The target is a DUF465 domain-containing protein from Alcanivorax.

Target sequence: MLGENHSIHHEFPDLHEKIDLLSREDPVFREQILEHDKLDKQIRGLEMRESPVADAQMETMKHQRLQLKDHIYQRLMRTD

Starting antibody Fv, numbered sequentially along each chain: VH: QVQLQQPGAELVKPGASVKLSCKASGYTFIFAAIHWVKQRPGRGLEWIGRIFLLTGSTAYNEKFKSKATLQVDKPSSTAYMQLSSLTSEDSAVYYCARTEYDGDSLRMYWGQGTTLTVSS VL: QAVVTQESALTTSPGETVTLTCRSSTGAVTTSNWANWVQEKPDHLFTGLIGGTSNRIPGVPARFSGSLIGDKAALTITGGQTEDEAIYFCALYLGSQLVFGGGTKLTVL

Backbone model:
């Protein structure tokens, strides 16, 4: 869906408390959330412009966003 | 292998500015940052700041906020640190160090350092 | 201001096990501080050893291990060698800052 918000809070609606807790306690995790959400905002901006250059950039950025999301998910699933 | 290339030495005059480079080669994980570290004899290591390669986001040690500016050129995988209004207190070895985050691992790779001499 | 504290100097012998420690002024060191251990050898040669508390960086000899012991991060060298004589720095993430300790000079006699 064009312009859809894929922030970490939107991607993991059942994990808000854990995301917030880890972000307070782990500065590296906090940075990972911030980097993912910045990239997501940039992708949403490109989707609104609909240009050939934006399409190529956007596909690379979407792959990077998925990689960030997967790393964040792995941390969220740890029980320690 | 991740490698970081820094110029060996820079000689500059007081009051000038200098731009130090740190070129990364090898592979890059998406969560990669370049840290800048100052070393003076007898003074240990001082963290100056870091910049993320993907988004250009920065964080600084408050002591260096008015002294250092960090930049990245994504196509060349080169980080830069500009030091302004140089004084003799800025004479030091400056390292770049690349951190890569993979799960709960943090891999830190160091450049060889640039020796900056501020002299009239 | 947060301070990271290390032993200033330690002496060991070849074949012996030695443990270096890294303490934070802000409280107990946890995995959320992402303890890093870095070796400095002559001519300012810096080599990362451990990152993220216990994760050995590829290429680092297996005699180097990282852990948490009590409230501190620790670097253990099991069966130390003469080439392990160096200065060892730890660094901790404390808030948004990366804070280095003063370094431990390890002498191997």
């Amino acid at each position: 869906m064009l312009g859809e918000n894929h922030s970490i809070h939107h991607e993991f609606p059942d994990l808000h408390e854990k995301i917030d807790l880890l972000s307070r306690e782990d500065p590296v995790f906090r940075e990972q959330i911030l980097e993912h959400d910045k990239l997501d905002k940039q992708i949403r901006g490109l989707e609104m412009r609909e240009s050939p250059v934006a399409d190529a950039q956007m596909e690379t950025m979407k792959h990077q966003r998925l990689q960030l999301k997967d790393h964040i998910y792995q941390r969220l699933m740890r029980t320690d | 292998q991740v490698q970081l290339q820094q110029p060996g030495a820079e000689l500059v005059k007081p009051g000038a500015s200098v731009k130090l480079s740190c070129k990364a080669s090898g592979y890059t994980f998406i969560f990669a940052a370049i840290h800048w570290v100052k070393q003076r004899p007898g003074r240990g290591l001082e963290w100056i700041g870091r910049i993320f390669l993907l988004t250009g986001s920065t964080a600084y040690n408050e002591k260096f906020k008015s002294k250092a500016t960090l930049q990245v050129d994504k196509p060349s995988s080169t980080a830069y640190m500009q030091l302004s209004s140089l004084t003799s207190e800025d004479s030091a070895v400056y390292y770049c160090a690349r951190t890569e985050y993979d799960g709960d691992s943090l891999r830190m790779y160091w450049g060889q350092g640039t020796t900056l001499t501020v002299s009239s | 201001q947060a301070v990271v504290t290390q032993e200033s100097a330690l002496t060991t012998s070849p074949g012996e096990t030695v443990t270096l420690t890294c303490r934070s002024s802000t409280g107990a060191v946890t995995t959320s501080n992402w303890a890093n251990w870095v070796q400095e050898k002559p001519d300012h040669l810096f080599t990362g050893l451990i990152g993220g508390t216990s994760n050995r960086i590829p290429g680092v000899p297996a005699r180097f291990s990282g852990s948490l012991i009590g409230d501190k991060a620790a670097l253990t060298i099991t069966g130390g060698q003469t080439e392990d004589e160096a200065i060892y720095f730890c660094a901790l993430y404390l808030g948004s800052q990366l804070v280095f300790g003063g370094g431990t000079k390890l002498t191997v006699l």

Every structure and outcome here is a computational prediction, not a laboratory measurement.

## Round 1: Heavy-chain S57K

According to the prediction, S57K makes the antibody much worse at holding the target. Ser57, in CDR-H2, hydrogen-bonds to the target's Glu35 and Lys38. With lysine there, the complex has no reliable modelled arrangement. Losing those bonds may contribute, but there are no new contacts to confirm a cause.

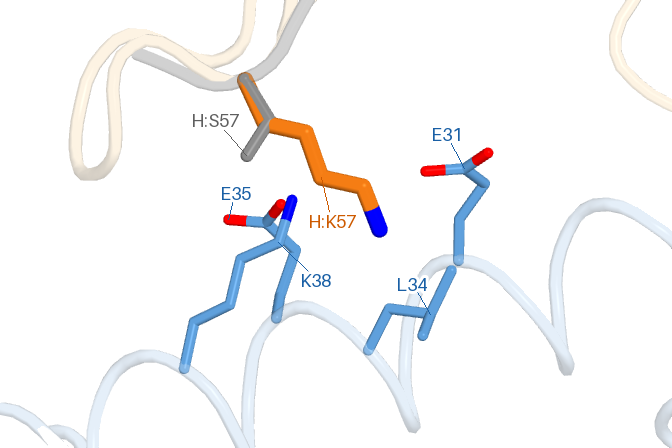
Heavy-chain S57K, overlaid on the earlier pose, with the old side chain gray, the new one orange and target Glu31, Leu34, Glu35 and Lys38 blue. Only one of the repeated predictions is pictured each time, with dashes for its possible hydrogen bonds; the text follows the consensus of the predictions, so the two can differ.

## Round 2: Heavy-chain D104W

Versus the incumbent, still the starting design, D104W is predicted to bind about equally well. Asp104 in CDR-H3 only grazes the target's Arg78, whereas tryptophan rests against both Gln74 and Arg78. The added contact brings no clear benefit, so aspartate stays.

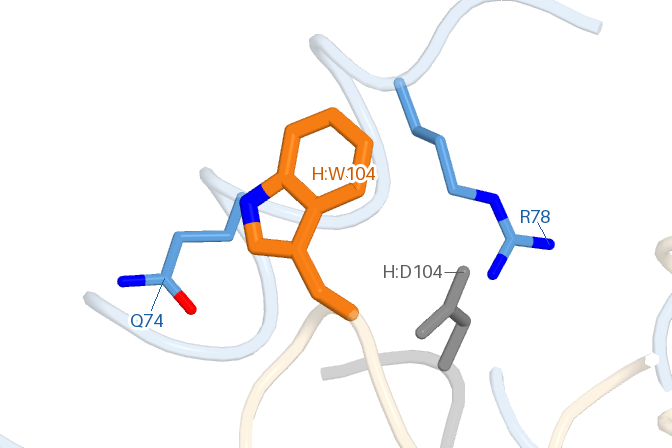
Heavy-chain D104W with target Gln74 and Arg78.

## Round 3: Heavy-chain F52L

Next is F52L, and the predicted call is a steep drop in binding. Phe52 in CDR-H2 lies against Glu31 and Glu35, on a target helix. Leucine is also hydrophobic, yet the variant cannot be placed with confidence. Hydrophobicity alone appears not to be enough here.

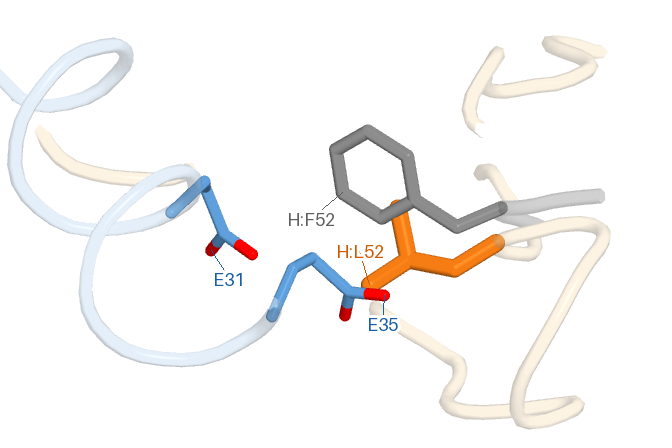
Heavy-chain F52L, overlaid on the earlier pose, with target Glu31 and Glu35.

## Round 4: Heavy-chain R50M

What R50M does, basically, is cut predicted binding sharply. Arg50 in CDR-H2 forms a salt bridge with the target's Glu31. Methionine offers a long, flexible side chain but no charge, and no convincing complex emerges. The missing charge pair is the likely reason.

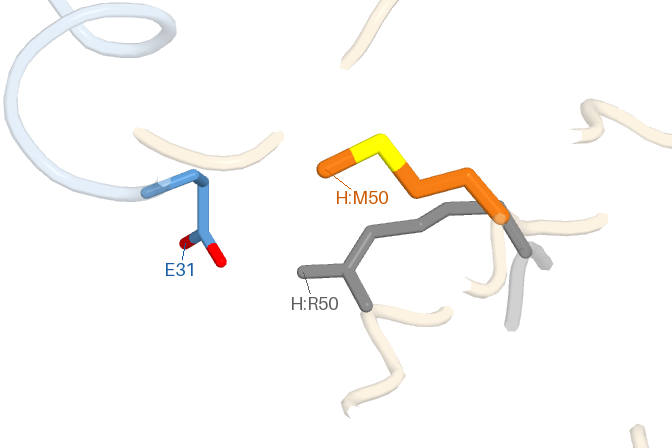
Heavy-chain R50M with target Glu31.

## Round 5: Light-chain S32R

Following S32R, the complex shows improved predicted binding. Ser32 in CDR-L1 touches the target's Asp26, and arginine keeps that contact while extending to Glu25. It also comes near the target's Arg75, a like charge, but the extra reach seems to outweigh any repulsion. This variant becomes the incumbent.

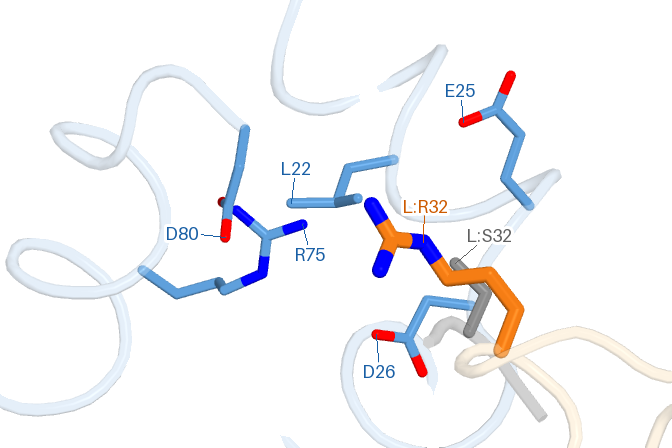
Light-chain S32R with target Leu22, Glu25, Asp26, Arg75 and Asp80.

## Round 6: Heavy-chain F31L/T55Y and light-chain Y93F

For the variant combining F31L/T55Y with Y93F, predicted binding strength shrinks dramatically. In the incumbent, Phe31 of CDR-H1 leans on the target's Gln32 and Leu68. Thr55 of CDR-H2 hydrogen-bonds to Glu35, makes a backbone hydrogen bond with Lys38 and touches Leu39. Light-chain Tyr93, in CDR-L3, covers the target's Pro27 and Val28. The variant's position on the target is unresolved, and no single edit can be blamed.

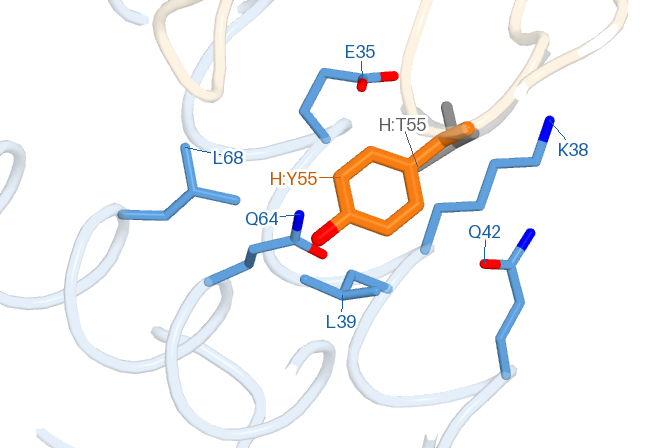
Heavy-chain T55Y, overlaid on the earlier pose, with target residues including Glu35, Lys38, Leu39 and Gln42.

## Round 7: Heavy-chain R50I

R50I, the prediction says, leaves the antibody far less able to hold the target. Isoleucine cannot replace Arg50's salt bridge to target Glu31, and no trustworthy pose results. Two differently shaped hydrophobic residues have now fared alike here, which suggests that arginine's charge matters.

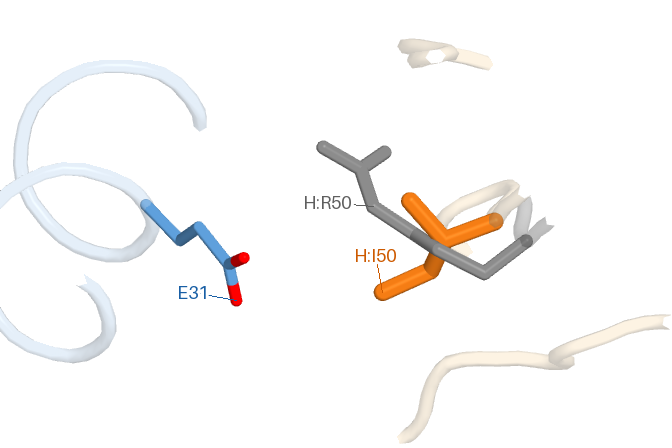
Heavy-chain R50I with target Glu31.

## Round 8: Heavy-chain S57T

Against the incumbent, S57T is expected to bind about as well. In the incumbent's model, Ser57 only brushes the target's Glu35 and Lys38. Threonine retains a hydroxyl and hydrogen-bonds to Glu35, but this conservative swap gives no clear advantage and is not kept.

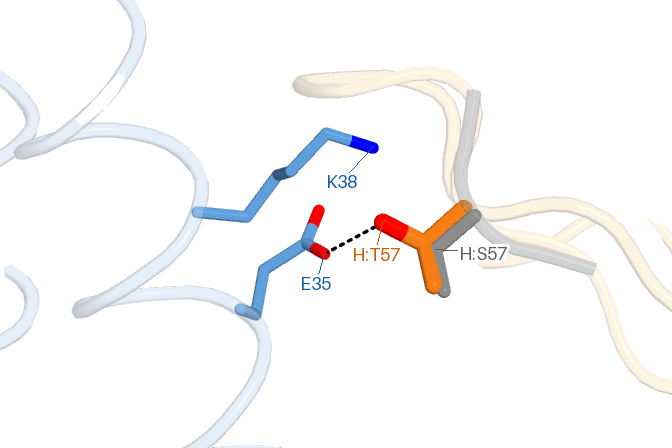
Heavy-chain S57T with target Glu35 and Lys38.

## Round 9: Heavy-chain F31Y/F52L/T55D

For F31Y/F52L/T55D, the predicted call is greatly reduced binding, with no dependable structure for the complex. Tyrosine adds a hydroxyl to the ring that meets target Gln32 and Leu68, and aspartate puts a negative charge where Thr55 bonds to the acidic Glu35. Either could hurt, but F52L was already very costly alone, so this round says little about its companions.

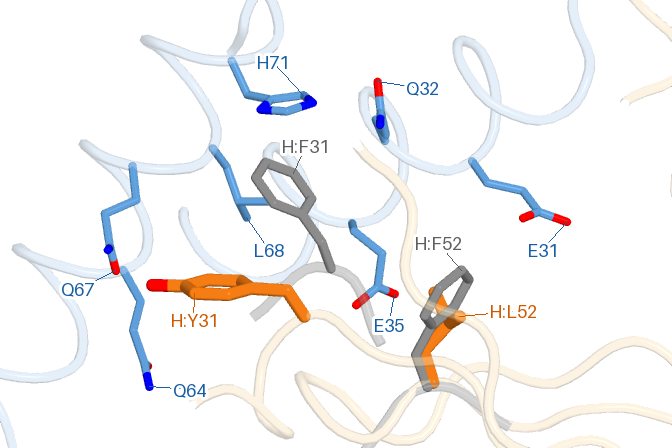
Heavy-chain F31Y/F52L, overlaid on the earlier pose, with target residues including Glu31, Gln32, Glu35 and Leu68.

## Round 10: Heavy-chain T55Q

What T55Q does in the model is weaken binding severely. Like threonine, glutamine lies against the target's Glu35, Lys38 and Leu39, and it adds a hydrogen bond to Gln42. However, the side-chain hydrogen bond to Glu35 gives way to a backbone one, and the backbone bond with Lys38 disappears. Threonine's short, hydroxyl-bearing side chain probably suits this helix better than a longer amide.

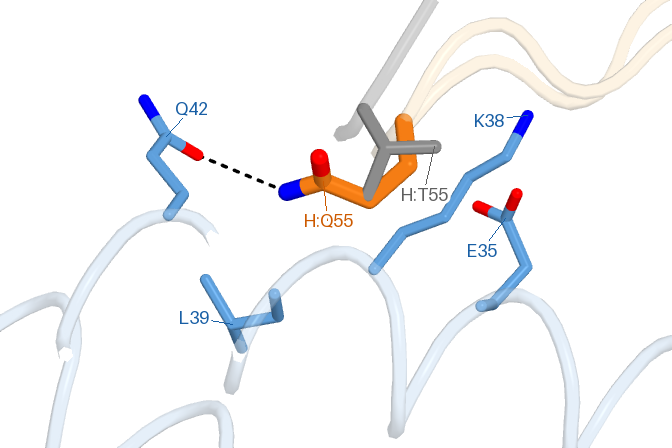
Heavy-chain T55Q with target Glu35, Lys38, Leu39 and Gln42.

## Round 11: Heavy-chain F52P

After F52P, the complex shows essentially unchanged predicted binding. Proline touches the same target residues as phenylalanine, Glu31 and Glu35. Elsewhere in the heavy chain, Thr55 gains a backbone hydrogen bond to Glu35 and Tyr101 reaches Gln32, while Ile30 loses Gln64. An aromatic ring at position 52 thus seems dispensable, though the incumbent stays.

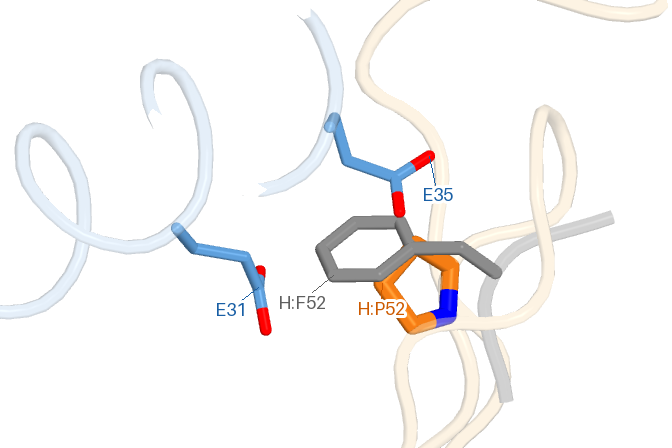
Heavy-chain F52P with target Glu31 and Glu35.

## Round 12: Heavy-chain F31E and light-chain Y93G/G95P

With F31E and Y93G/G95P together, the computed strength of binding plunges, and the pose is uncertain. Heavy-chain position 31 turns acidic beside the target's hydrophobic Leu68. Light-chain position 93 loses the ring covering Pro27 and Val28, and proline restricts the backbone where Gly95 skims the target's Pro27 and Arg30. Each is a plausible cause, but none is isolated.

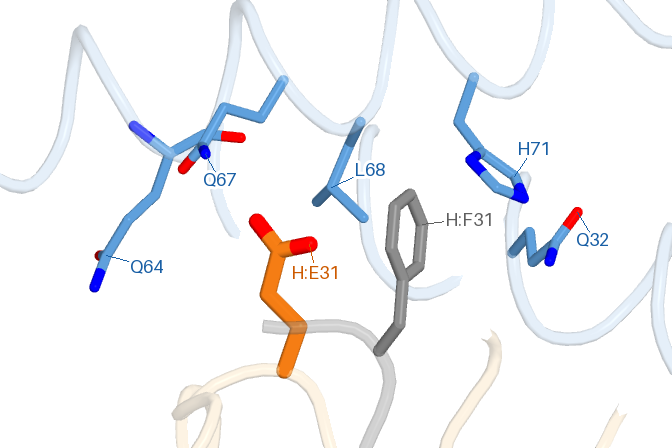
Heavy-chain F31E, overlaid on the earlier pose, with target Gln32, Gln64, Gln67, Leu68 and His71.

## Round 13: Heavy-chain F31Y/Y101G/D102S

By the prediction, F31Y/Y101G/D102S greatly loosens the antibody's hold, leaving no credible placement on the target. Besides altering Phe31, it removes the CDR-H3 ring of Tyr101 from target Val28 and replaces Asp102, which has only marginal contact with His71. Uncovering Val28 could be costly, though the edits cannot be separated.

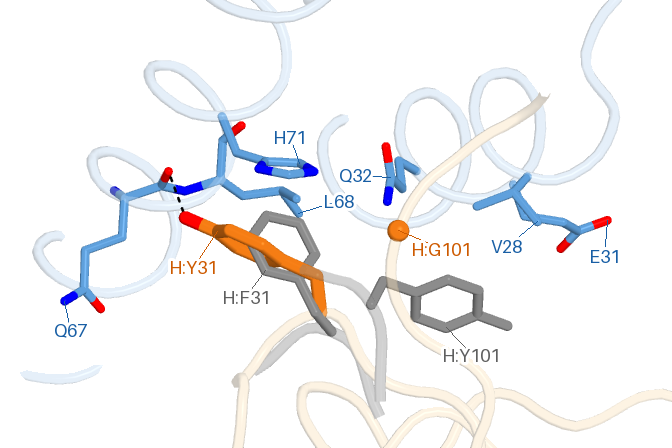
Heavy-chain F31Y/Y101G with target residues including Val28, Gln32, Leu68 and His71.

## Round 14: Heavy-chain F52M

Compared with the incumbent, F52M is predicted to bind better, and it is carried forward. Methionine stays against the target's Glu35 but lets go of Glu31 in this model. Heavy-chain Tyr101 gains Gln32 and light-chain Arg32 forms a salt bridge with Glu25, while heavy-chain Ile30 loses Gln64 and light-chain Tyr93 loses Pro27.

A flexible side chain may let the interface settle differently. Still, the contacts do not explain why methionine helps, proline is neutral and leucine is so damaging.

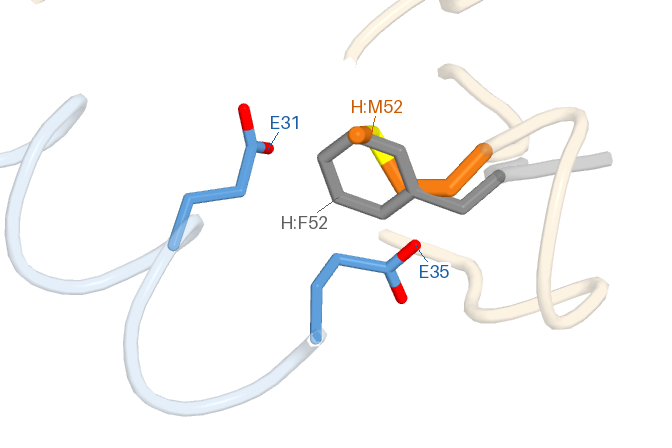
Heavy-chain F52M with target Glu31 and Glu35.

## Round 15: Heavy-chain F31S/T55Q and light-chain W34F

F31S/T55Q arrives with W34F, and the predicted call is a major loss of binding, without a well-defined complex. Serine removes the ring that now contacts target Gln32, Leu68 and His71. Light-chain Trp34, in CDR-L1, lies against Asp26 and Val28 and hydrogen-bonds to Asp26, a bond phenylalanine's side chain cannot make. T55Q was very damaging alone, so the cost of the other edits is unknown.

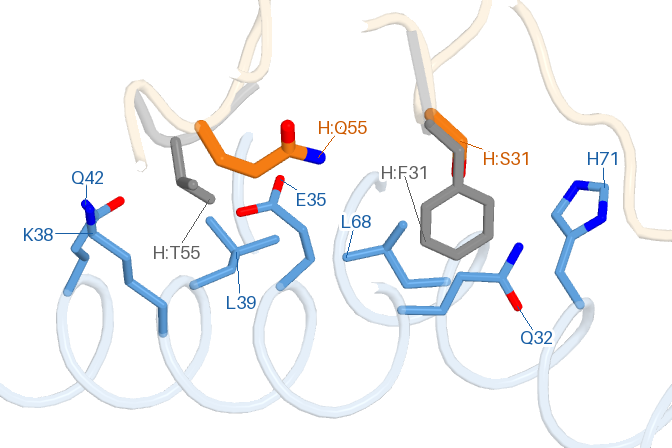
Heavy-chain F31S/T55Q, overlaid on the earlier pose, with target residues including Gln32, Glu35, Lys38 and Leu68.

## Round 16: Heavy-chain F29R/D102I/G103E

What F29R/D102I/G103E does is boost predicted binding, making it the new incumbent. None of the new residues, in CDR-H1 and CDR-H3, touches the target consistently. Of the old ones, only Gly103 had even a glancing contact, with Arg78.

The gains lie elsewhere: heavy-chain Phe31 reaches target Glu35, light-chain Tyr93 recovers Pro27, and heavy-chain Thr55 swaps its backbone hydrogen bond from Lys38 to Gln42. The effect may be indirect, through loop shape, and no single edit can take the credit.

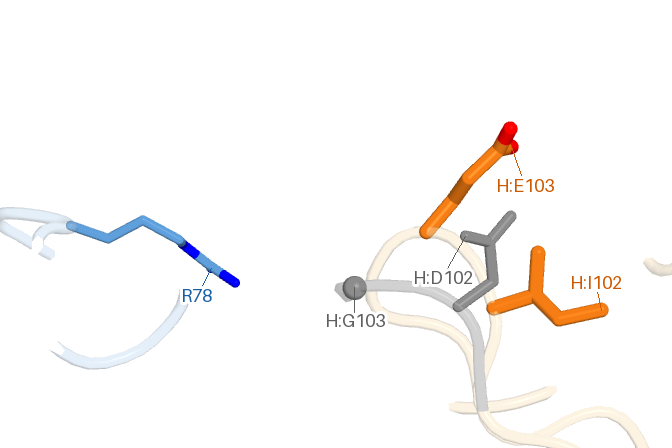
Heavy-chain D102I/G103E with target Arg78.

## Round 17: Heavy-chain S57R

Following S57R, modelled binding is about unchanged, so serine stays. Ser57 now simply rests against the target's Lys38. Arginine keeps that contact, touches Leu34 and forms salt bridges with Glu31 and Glu35. Losses elsewhere may offset this: heavy-chain Phe31 leaves Ile72, heavy-chain Tyr101 leaves Gln32 and light-chain Tyr93 leaves Pro27.

Since arginine is tolerated, size or positive charge alone cannot explain lysine's result in round 1, although the surrounding design has changed since then.

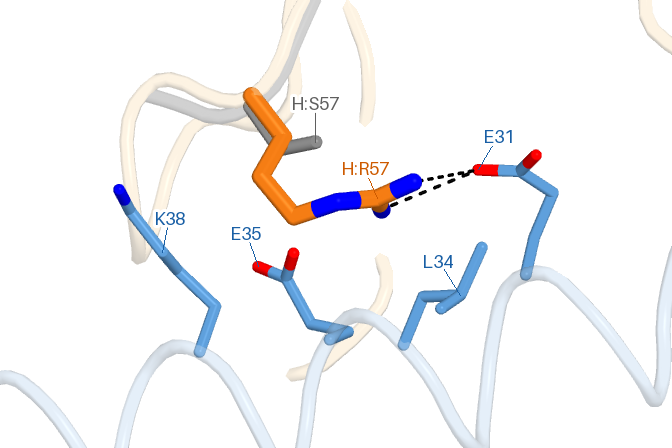
Heavy-chain S57R with target Glu31, Leu34, Glu35 and Lys38.

## Round 18: Light-chain R32F

For the R32F variant, predicted binding strength holds roughly steady, and arginine is retained. Phenylalanine keeps contact with the target's Glu25 and Asp26, adds Leu22 and removes the like charge near Arg75, while light-chain Tyr93 loses Pro27. That an uncharged ring does as well suggests that reach, more than charge, gave arginine its edge over serine.

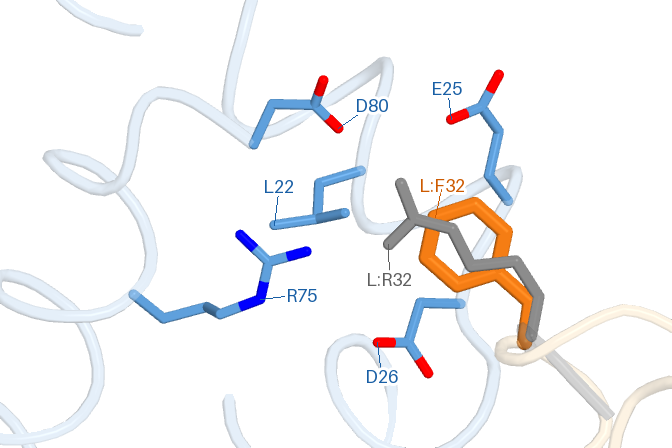
Light-chain R32F with target Leu22, Glu25, Asp26, Arg75 and Asp80.

## The overall best

The best design comes from round 16 and carries heavy-chain F29R/F52M/D102I/G103E and light-chain S32R. It is predicted to bind far better than the starting antibody, and its interface is modelled with confidence.

Final sequence: VH: QVQLQQPGAELVKPGASVKLSCKASGYTRIFAAIHWVKQRPGRGLEWIGRIMLLTGSTAYNEKFKSKATLQVDKPSSTAYMQLSSLTSEDSAVYYCARTEYIEDSLRMYWGQGTTLTVSS VL: QAVVTQESALTTSPGETVTLTCRSSTGAVTTRNWANWVQEKPDHLFTGLIGGTSNRIPGVPARFSGSLIGDKAALTITGGQTEDEAIYFCALYLGSQLVFGGGTKLTVL

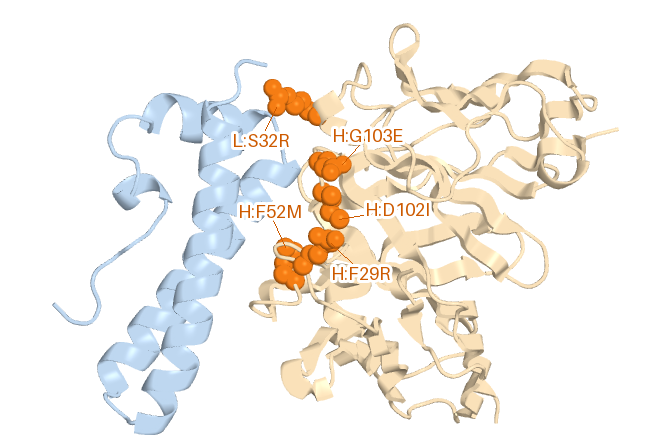
The whole final complex, with the target pale blue, the antibody pale orange and side chains that differ from the start as orange spheres.

## What this target wants

The predictions favor a binder that meets the target's acidic helix face precisely. In the heavy chain, that means arginine at 50 to pair with Glu31 and a compact threonine at 55 to hydrogen-bond with Glu35. Between them, methionine does best at 52. Position 57 accepts serine, threonine or arginine. In the light chain, position 32 favors a large side chain that reaches Glu25 as well as Asp26, whether arginine or phenylalanine.

Aromatic residues carry much of the rest. Heavy-chain Phe31 meets the target's Gln32, Leu68, His71 and Ile72, with Ile30 and Leu54 also against Leu68. Heavy-chain Tyr101 and light-chain Trp34 and Tyr93 surround target Val28, and Trp34 hydrogen-bonds to Asp26. Keeping these rings looks prudent, though they were only ever changed in combination.

The predictions argue against heavy-chain methionine or isoleucine at 50, leucine at 52, glutamine at 55 and lysine at 57. They also caution against chasing contacts for their own sake, since a new salt bridge or a larger ring can leave computed binding where it was.